The starting design is a nanobody set against large ribosomal subunit protein bL17 from Blochmanniella floridana, with its CDR2 and CDR3 loops on a mostly helical surface. All structures and outcomes here are predictions, with no experimental affinity data behind them.

Target: MKHQKRVLKFNRSGSHRDAMVKNMMIALILNHIIKTTLSKAKILRQFIEPVITRAKINTIANRRLIFAKIRNTDSVIKLFTQIGPHFYDRPGGYTRILKCGFRKGDNAPMAYIELVDRSKLVIKS

Starting nanobody: QLQLVESGGGLVQAGGSMRLSCAASRNITDYLMGWHRQAPGKQRELVAKNYGKSTGYADSVKGRFTISRDNTKNTVYLQMNSLKVEDTAVYYCAADRFFEGGDYWGQGTQVTVSS

Co-folded model of the target and the binder:
Amino acid sequence: MKHQKRVLKFNRSGSHRDAMVKNMMIALILNHIIKTTLSKAKILRQFIEPVITRAKINTIANRRLIFAKIRNTDSVIKLFTQIGPHFYDRPGGYTRILKCGFRKGDNAPMAYIELVDRSKLVIKS
Amino acid sequence: QLQLVESGGGLVQAGGSMRLSCAASRNITDYLMGWHRQAPGKQRELVAKNYGKSTGYADSVKGRFTISRDNTKNTVYLQMNSLKVEDTAVYYCAADRFFEGGDYWGQGTQVTVSS
């Protein structure tokens, strides 16, 4: 029970991070590129790449599974109808991180994270 | 249950424009709506799709065709510009209730592009 309590304590401290990662996934899916800190871009890459891999297999079960993670209908539809097919023949490495200097104030290292070959993806307003 | 009826097809000269409409019998807000086409002797292919702000187009029609919808009229549109003879096909409206499954299809409308 001691180990379970410690694990639960750490998991609860991560719920704010889970919301941040979800929002960054939505932004990346909808815009194909976002600017954030380098550390956040690396975390986002760890989460978004398995999501894209699953989106290549366009089944009802996978649509629902990914919706449970993202909770944004427009993002999930774009994942399965555009982003998944875009990367169908690519085994991985769907994102690229581009370092872009430091933020004023706290000097945090900044980066863009983008979908590879994003010029072939369409954003419609 | 969901019924789709296409209209607006016909004969048009190459370089011309045409607008297809798809009337749905129910609200389509939660549906992934799309246009497909089937040319003689070919397999049916996706042309355009839309849900909310998300759209997708086949490479052969990008920049020439525009999908749109009016959820208050339960209607989906396909604006086709700069038409080519190879755009000649039967155009089908389709609807996908994305998380529940099931595909719904209209009867199709013929588009013929003459040179």

Numbering runs sequentially along each chain, not by an antibody scheme. In the binder's CDR3, Phe98 lies against target Arg63, Val76, Ile77 and Phe80, and Phe99 against target Arg63, Phe67 and Val76. Binder Asp96 forms a salt bridge with target Arg63. In CDR2, Tyr51 rests on target Thr73, Asp74 and Ile77, Lys49 hydrogen-bonds to the backbone of target Thr81, and Ser54 and the Thr55 backbone bond to target Gln82. Each trial makes one swap in the binder and is compared with the parent, the best design so far.

## Trial 1: position 101

Gly101→Met ranks far lower than the parent. This CDR3 glycine only grazes target Ile60, and with methionine the binder has no reliable predicted placement. A long side chain may be hard to accommodate here.

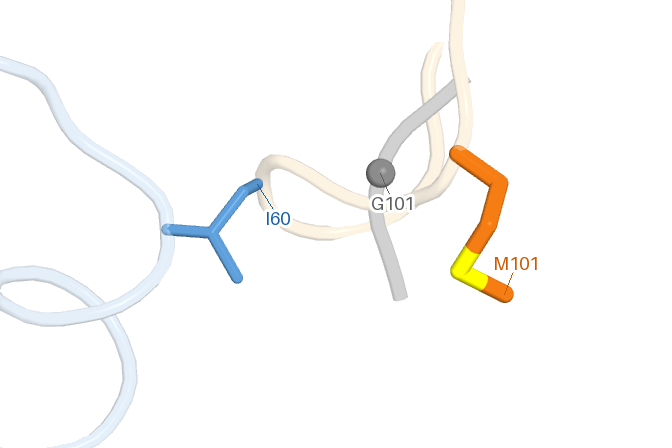
Gly101→Met near target Ile60, with the variant laid onto the parent's pose, the old residue in gray, the new in orange and the target in blue. Throughout, dashed lines are the polar contacts of just the one model drawn; the discussion ignores those that don't recur across predictions.

## Trial 2: position 98

With Phe98→Ile, the modelled interaction gets much weaker. The parent's ring spans target Arg63, Val76, Ile77 and Phe80, whereas the variant finds no convincing pose. Isoleucine is also hydrophobic, but its shorter, branched shape probably cannot cover the same patch.

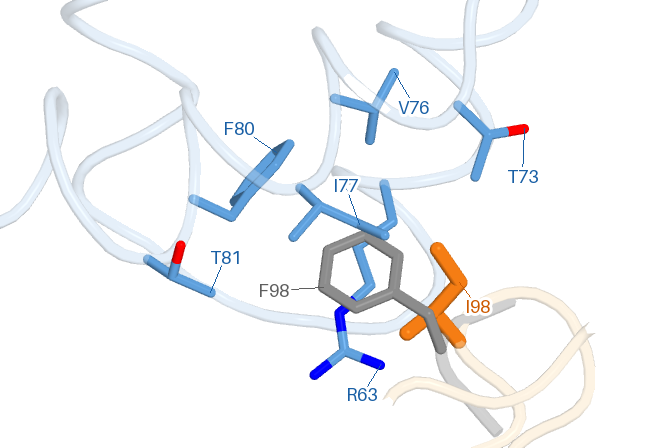
Phe98→Ile among target Arg63, Val76, Ile77 and Phe80.

## Trial 3: position 54

Ser54→Val outperforms the parent in silico by a wide margin and is carried forward. This CDR2 position trades a hydrogen bond to target Gln82 for packing against target Asp74 and Lys78. Both are charged, but their side chains also offer carbon surface, and covering it with valine seems to be worth more than the serine's bond.

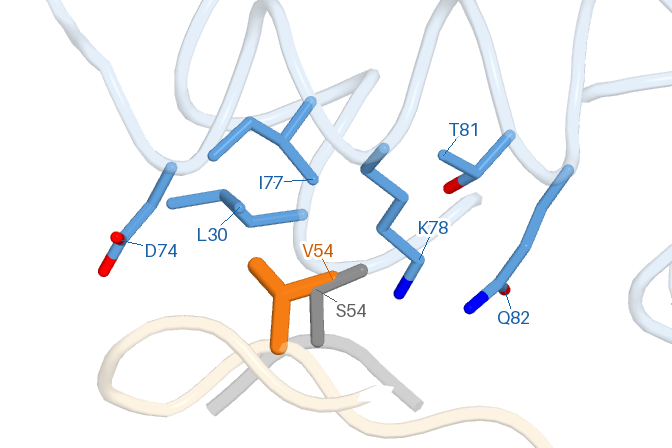
Ser54→Val with target Asp74, Lys78 and Gln82.

## Trial 4: position 54

Val54→Ala ranks far below the new parent. Valine leans on target Asp74 and Lys78, while the alanine variant cannot be placed with confidence. A lone methyl group probably falls short of those side chains, suggesting that valine does more than remove a hydroxyl.

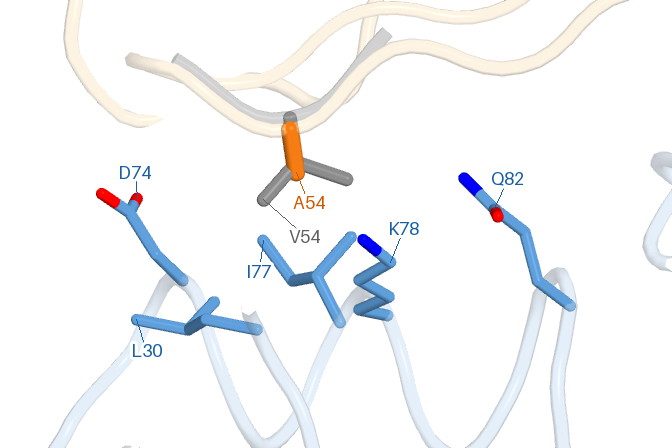
Val54→Ala near target Asp74, Ile77 and Lys78.

## Trial 5: position 98

Phe98→Ser underperforms heavily in silico. The swap removes the ring that meets target Arg63, Val76, Ile77 and Phe80, and no dependable pose remains. A small polar side chain is presumably a poor match for this largely nonpolar patch.

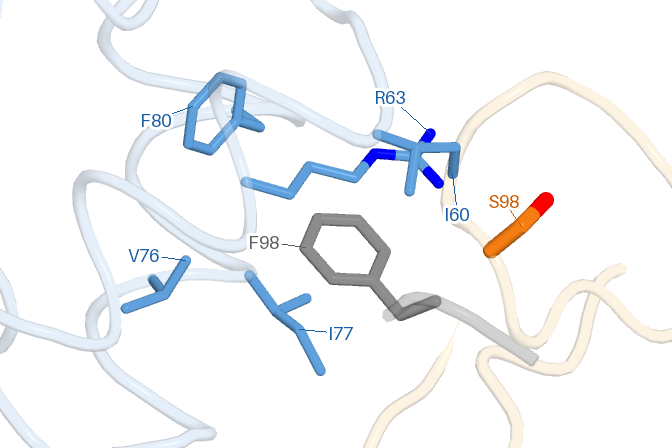
Phe98→Ser laid onto the parent's pose, beside target Arg63, Val76, Ile77 and Phe80.

## Trial 6: position 32

The modelled interaction weakens sharply with Leu32→Phe. The CDR1 leucine only brushes target Ile77 and Thr81, and the variant's placement is uncertain. Light contact need not mean spare room: the rigid ring may crowd the target or the binder's own loops.

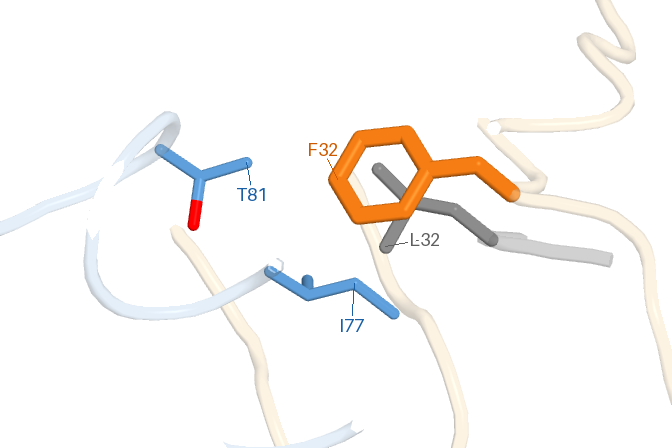
Leu32→Phe beside target Ile77 and Thr81.

## Trial 7: position 101

Gly101→Pro ranks higher and joins Val54 in the parent. Proline makes only marginal contact with target Ile60, just as glycine does. The gains appear elsewhere, with binder Leu32 settling against target Ile77 and binder Tyr51 regaining contact with target Asp74. Proline restricts the backbone, so it may hold CDR3 in a shape that seats the other loops better.

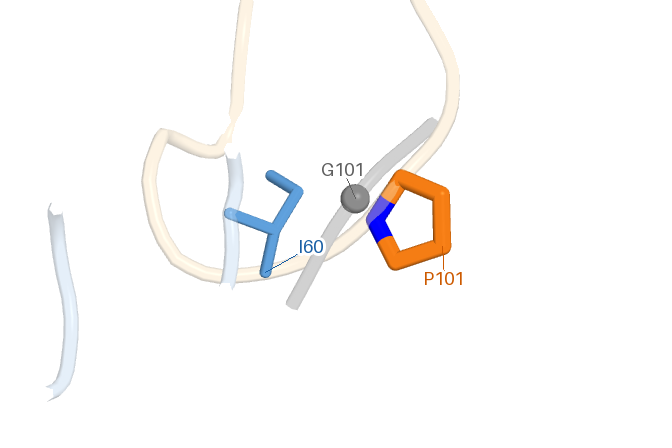
Gly101→Pro next to target Ile60.

## Trial 8: position 54

Val54→Ala, now alongside Pro101, again ranks far lower. The valine that meets target Asp74 and Lys78 is trimmed, and once more no clear pose emerges. Whatever proline contributes in CDR3 does not appear to compensate.

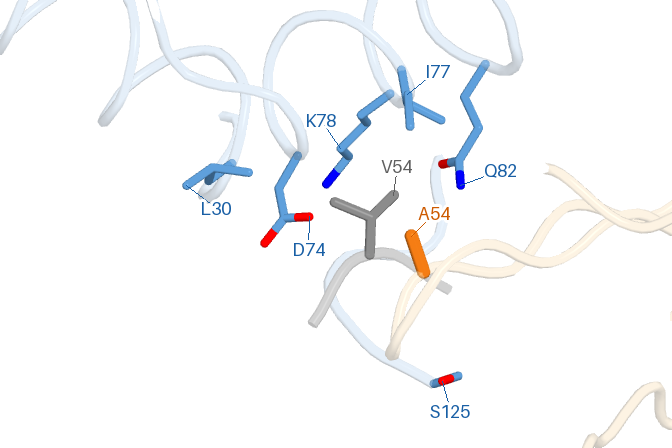
Val54→Ala in the Pro101 background, with target Asp74, Lys78 and Gln82.

## Trial 9: position 101

Pro101→Tyr makes the modelled interaction much weaker. Tyrosine actually packs against target Ile60, which proline hardly reaches, so the direct contacts do not explain the drop. With methionine also faring poorly, the likely reading is that loop shape matters more here than added bulk.

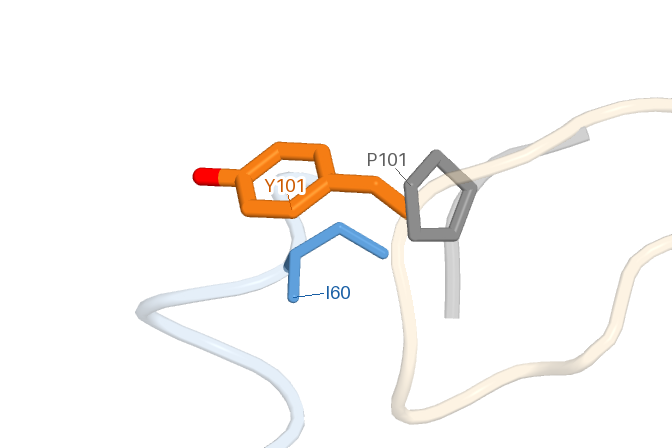
Pro101→Tyr beside target Ile60.

## Trial 10: position 99

Phe99→Val falls far below the parent in the ranking. In the parent, this CDR3 residue contacts target Arg63, Arg64, Phe67 and Val76, and its backbone hydrogen-bonds to Arg64. The variant has no trustworthy pose. A flat ring can lie along arginine side chains and meet another aromatic, and valine probably lacks the reach for either.

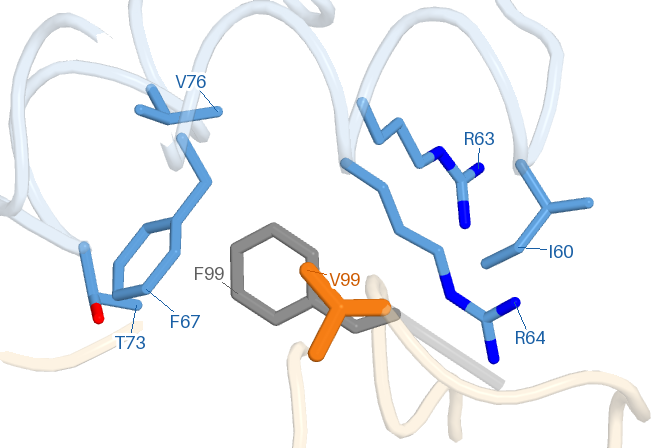
Phe99→Val among target Arg63, Arg64, Phe67 and Val76.

## Trial 11: position 32

Leu32→Ile underperforms the parent in silico by a large margin. Both isomers rest on target Ile77, so the contacts leave the result unexplained. Branching closer to the backbone may disturb the fit of CDR1.

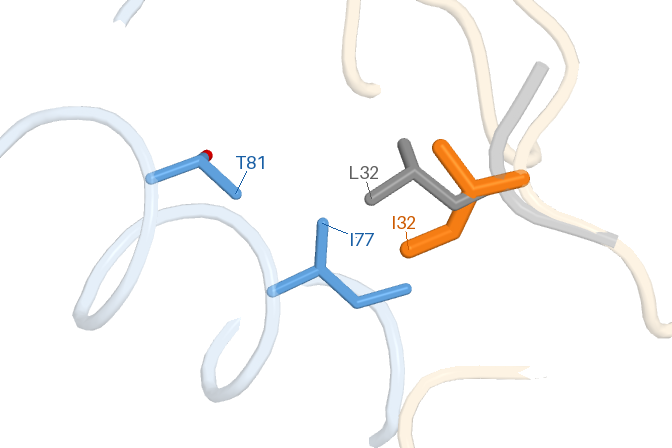
Leu32→Ile with target Ile77 and Thr81.

## Trial 12: position 49

With Lys49→His the modelled interaction gets stronger, and the swap is kept. By this stage the CDR2 lysine lies against target Thr81 and Ile123. Histidine retains both contacts and adds a hydrogen bond to target Gln82, while the backbone of binder Lys53 gains one to target Asp74. A compact ring able to pack and hydrogen-bond at once plausibly suits this mixed surface.

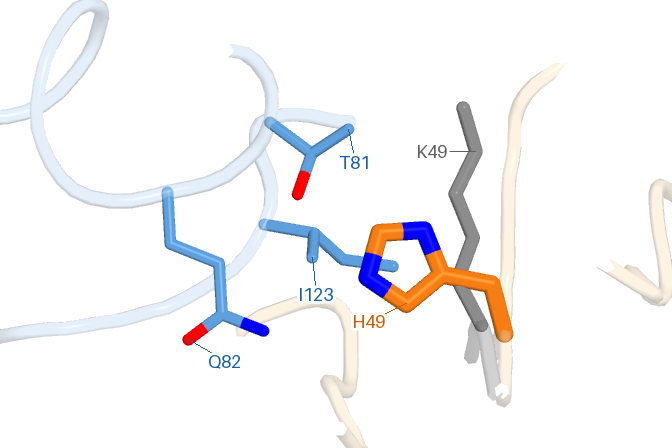
Lys49→His with target Thr81, Gln82 and Ile123.

## Trial 13: position 96

Asp96→Trp ranks much lower. The CDR3 aspartate, salt-bridged to target Arg63 in the starting design, only skims it in the current parent. Tryptophan makes no consistent target contact. Binder Phe98 picks up target Thr81, but binder His49 loses its bond to target Gln82, suggesting that the bulky ring shifts the interface.

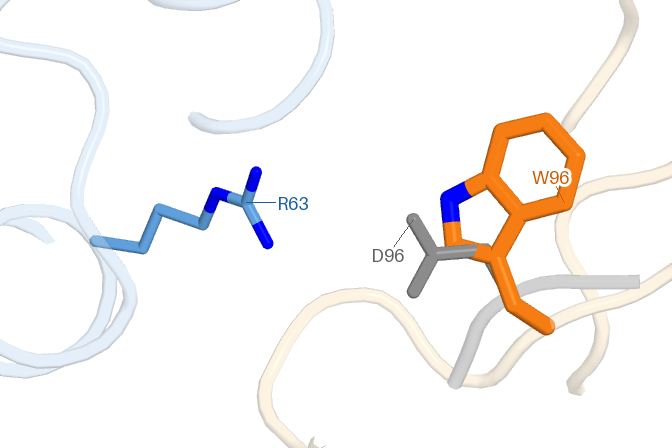
Asp96→Trp near target Arg63.

## Trial 14: position 98

Phe98→Ile, repeated on the current parent, ranks about level and is not adopted. Isoleucine preserves the backbone hydrogen bond to target Arg63, but packs against target Thr73 and Ile77 in place of the ring's broader patch. Binder His49 also loses its bond to target Gln82. These contacts do not explain the tie, though the contrast with trial 2 suggests that Val54, Pro101 and His49, as a set, make the binder more tolerant.

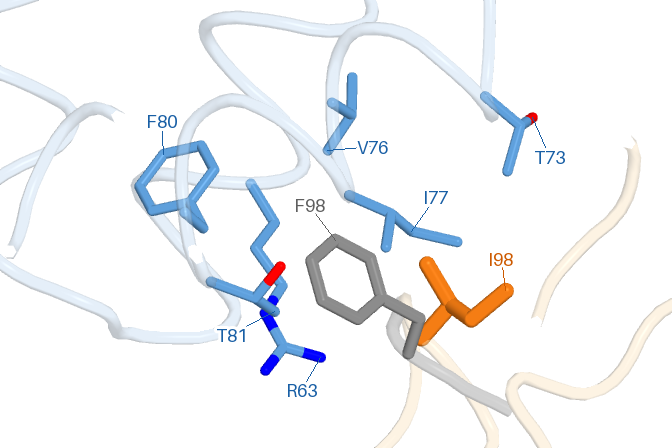
Phe98→Ile with target Arg63, Thr73, Ile77 and Phe80.

## Trial 15: position 54

Val54→Glu greatly weakens the modelled interaction. Where valine sits against target Asp74 and Lys78, glutamate leaves the binder without a credible pose. It could in principle pair with the lysine, but repulsion from the aspartate and the cost of burying a charge may dominate.

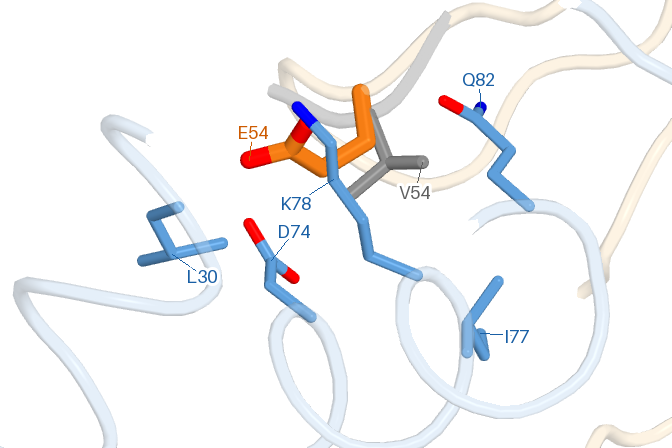
Val54→Glu laid onto the parent's pose, near target Asp74 and Lys78.

## Trial 16: position 98

Phe98→Met ranks lower than the parent. The backbone bond to target Arg63 survives, but side-chain packing narrows to target Ile77, and binder His49 no longer bonds to target Gln82. Since isoleucine also sheds contacts yet ties on this parent, methionine's flexibility may be an added cost.

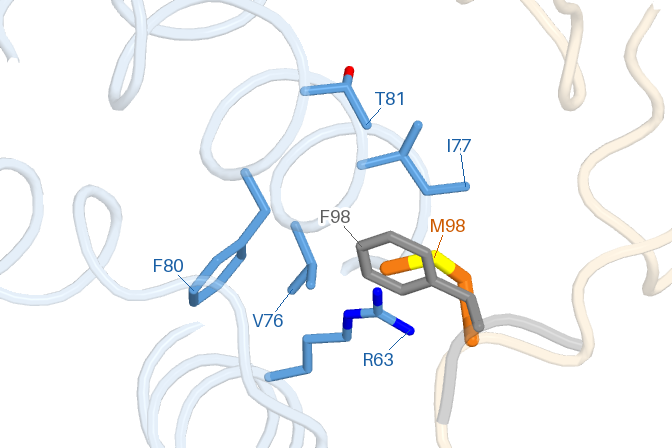
Phe98→Met among target Arg63, Val76, Ile77 and Phe80.

## The resulting design

The best design of the series comes from trial 12 and carries Lys49→His/Ser54→Val/Gly101→Pro. It ranks far higher than the start, and its interface is predicted with confidence.

Final nanobody: QLQLVESGGGLVQAGGSMRLSCAASRNITDYLMGWHRQAPGKQRELVAHNYGKVTGYADSVKGRFTISRDNTKNTVYLQMNSLKVEDTAVYYCAADRFFEPGDYWGQGTQVTVSS

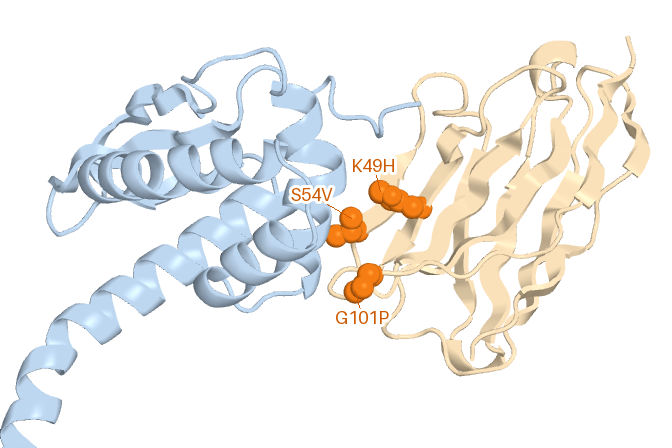
The whole final complex, with the target pale blue, the binder pale orange and the side chains that differ from the start as orange spheres.

Against this target, the predictions favor a pair of aromatic rings at binder positions 98 and 99, covering the helical surface around target Arg63, Phe67, Val76, Ile77 and Phe80, with backbone hydrogen bonds to Arg63 and Arg64. Isoleucine is tolerated at 98 only in the final background. The binder does best with proline at 101, probably for loop shape, and with leucine at 32 against target Ile77.

In CDR2, they favor a compact nonpolar valine at 54 against target Asp74 and Lys78, and a histidine at 49 that both packs and bonds to target Gln82. Binder Tyr51 covers target Thr73, Asp74 and Ile77, while binder Leu46, Tyr57, Asp59 and Lys62 engage the target's tail from Leu121 to Ile123, though no trial varies these positions.

The predictions argue against serine or methionine at binder position 98, valine at 99, tiny or polar side chains at 54, phenylalanine or isoleucine at 32, and bulky residues at 96 or 101, even where the extra bulk reaches the target.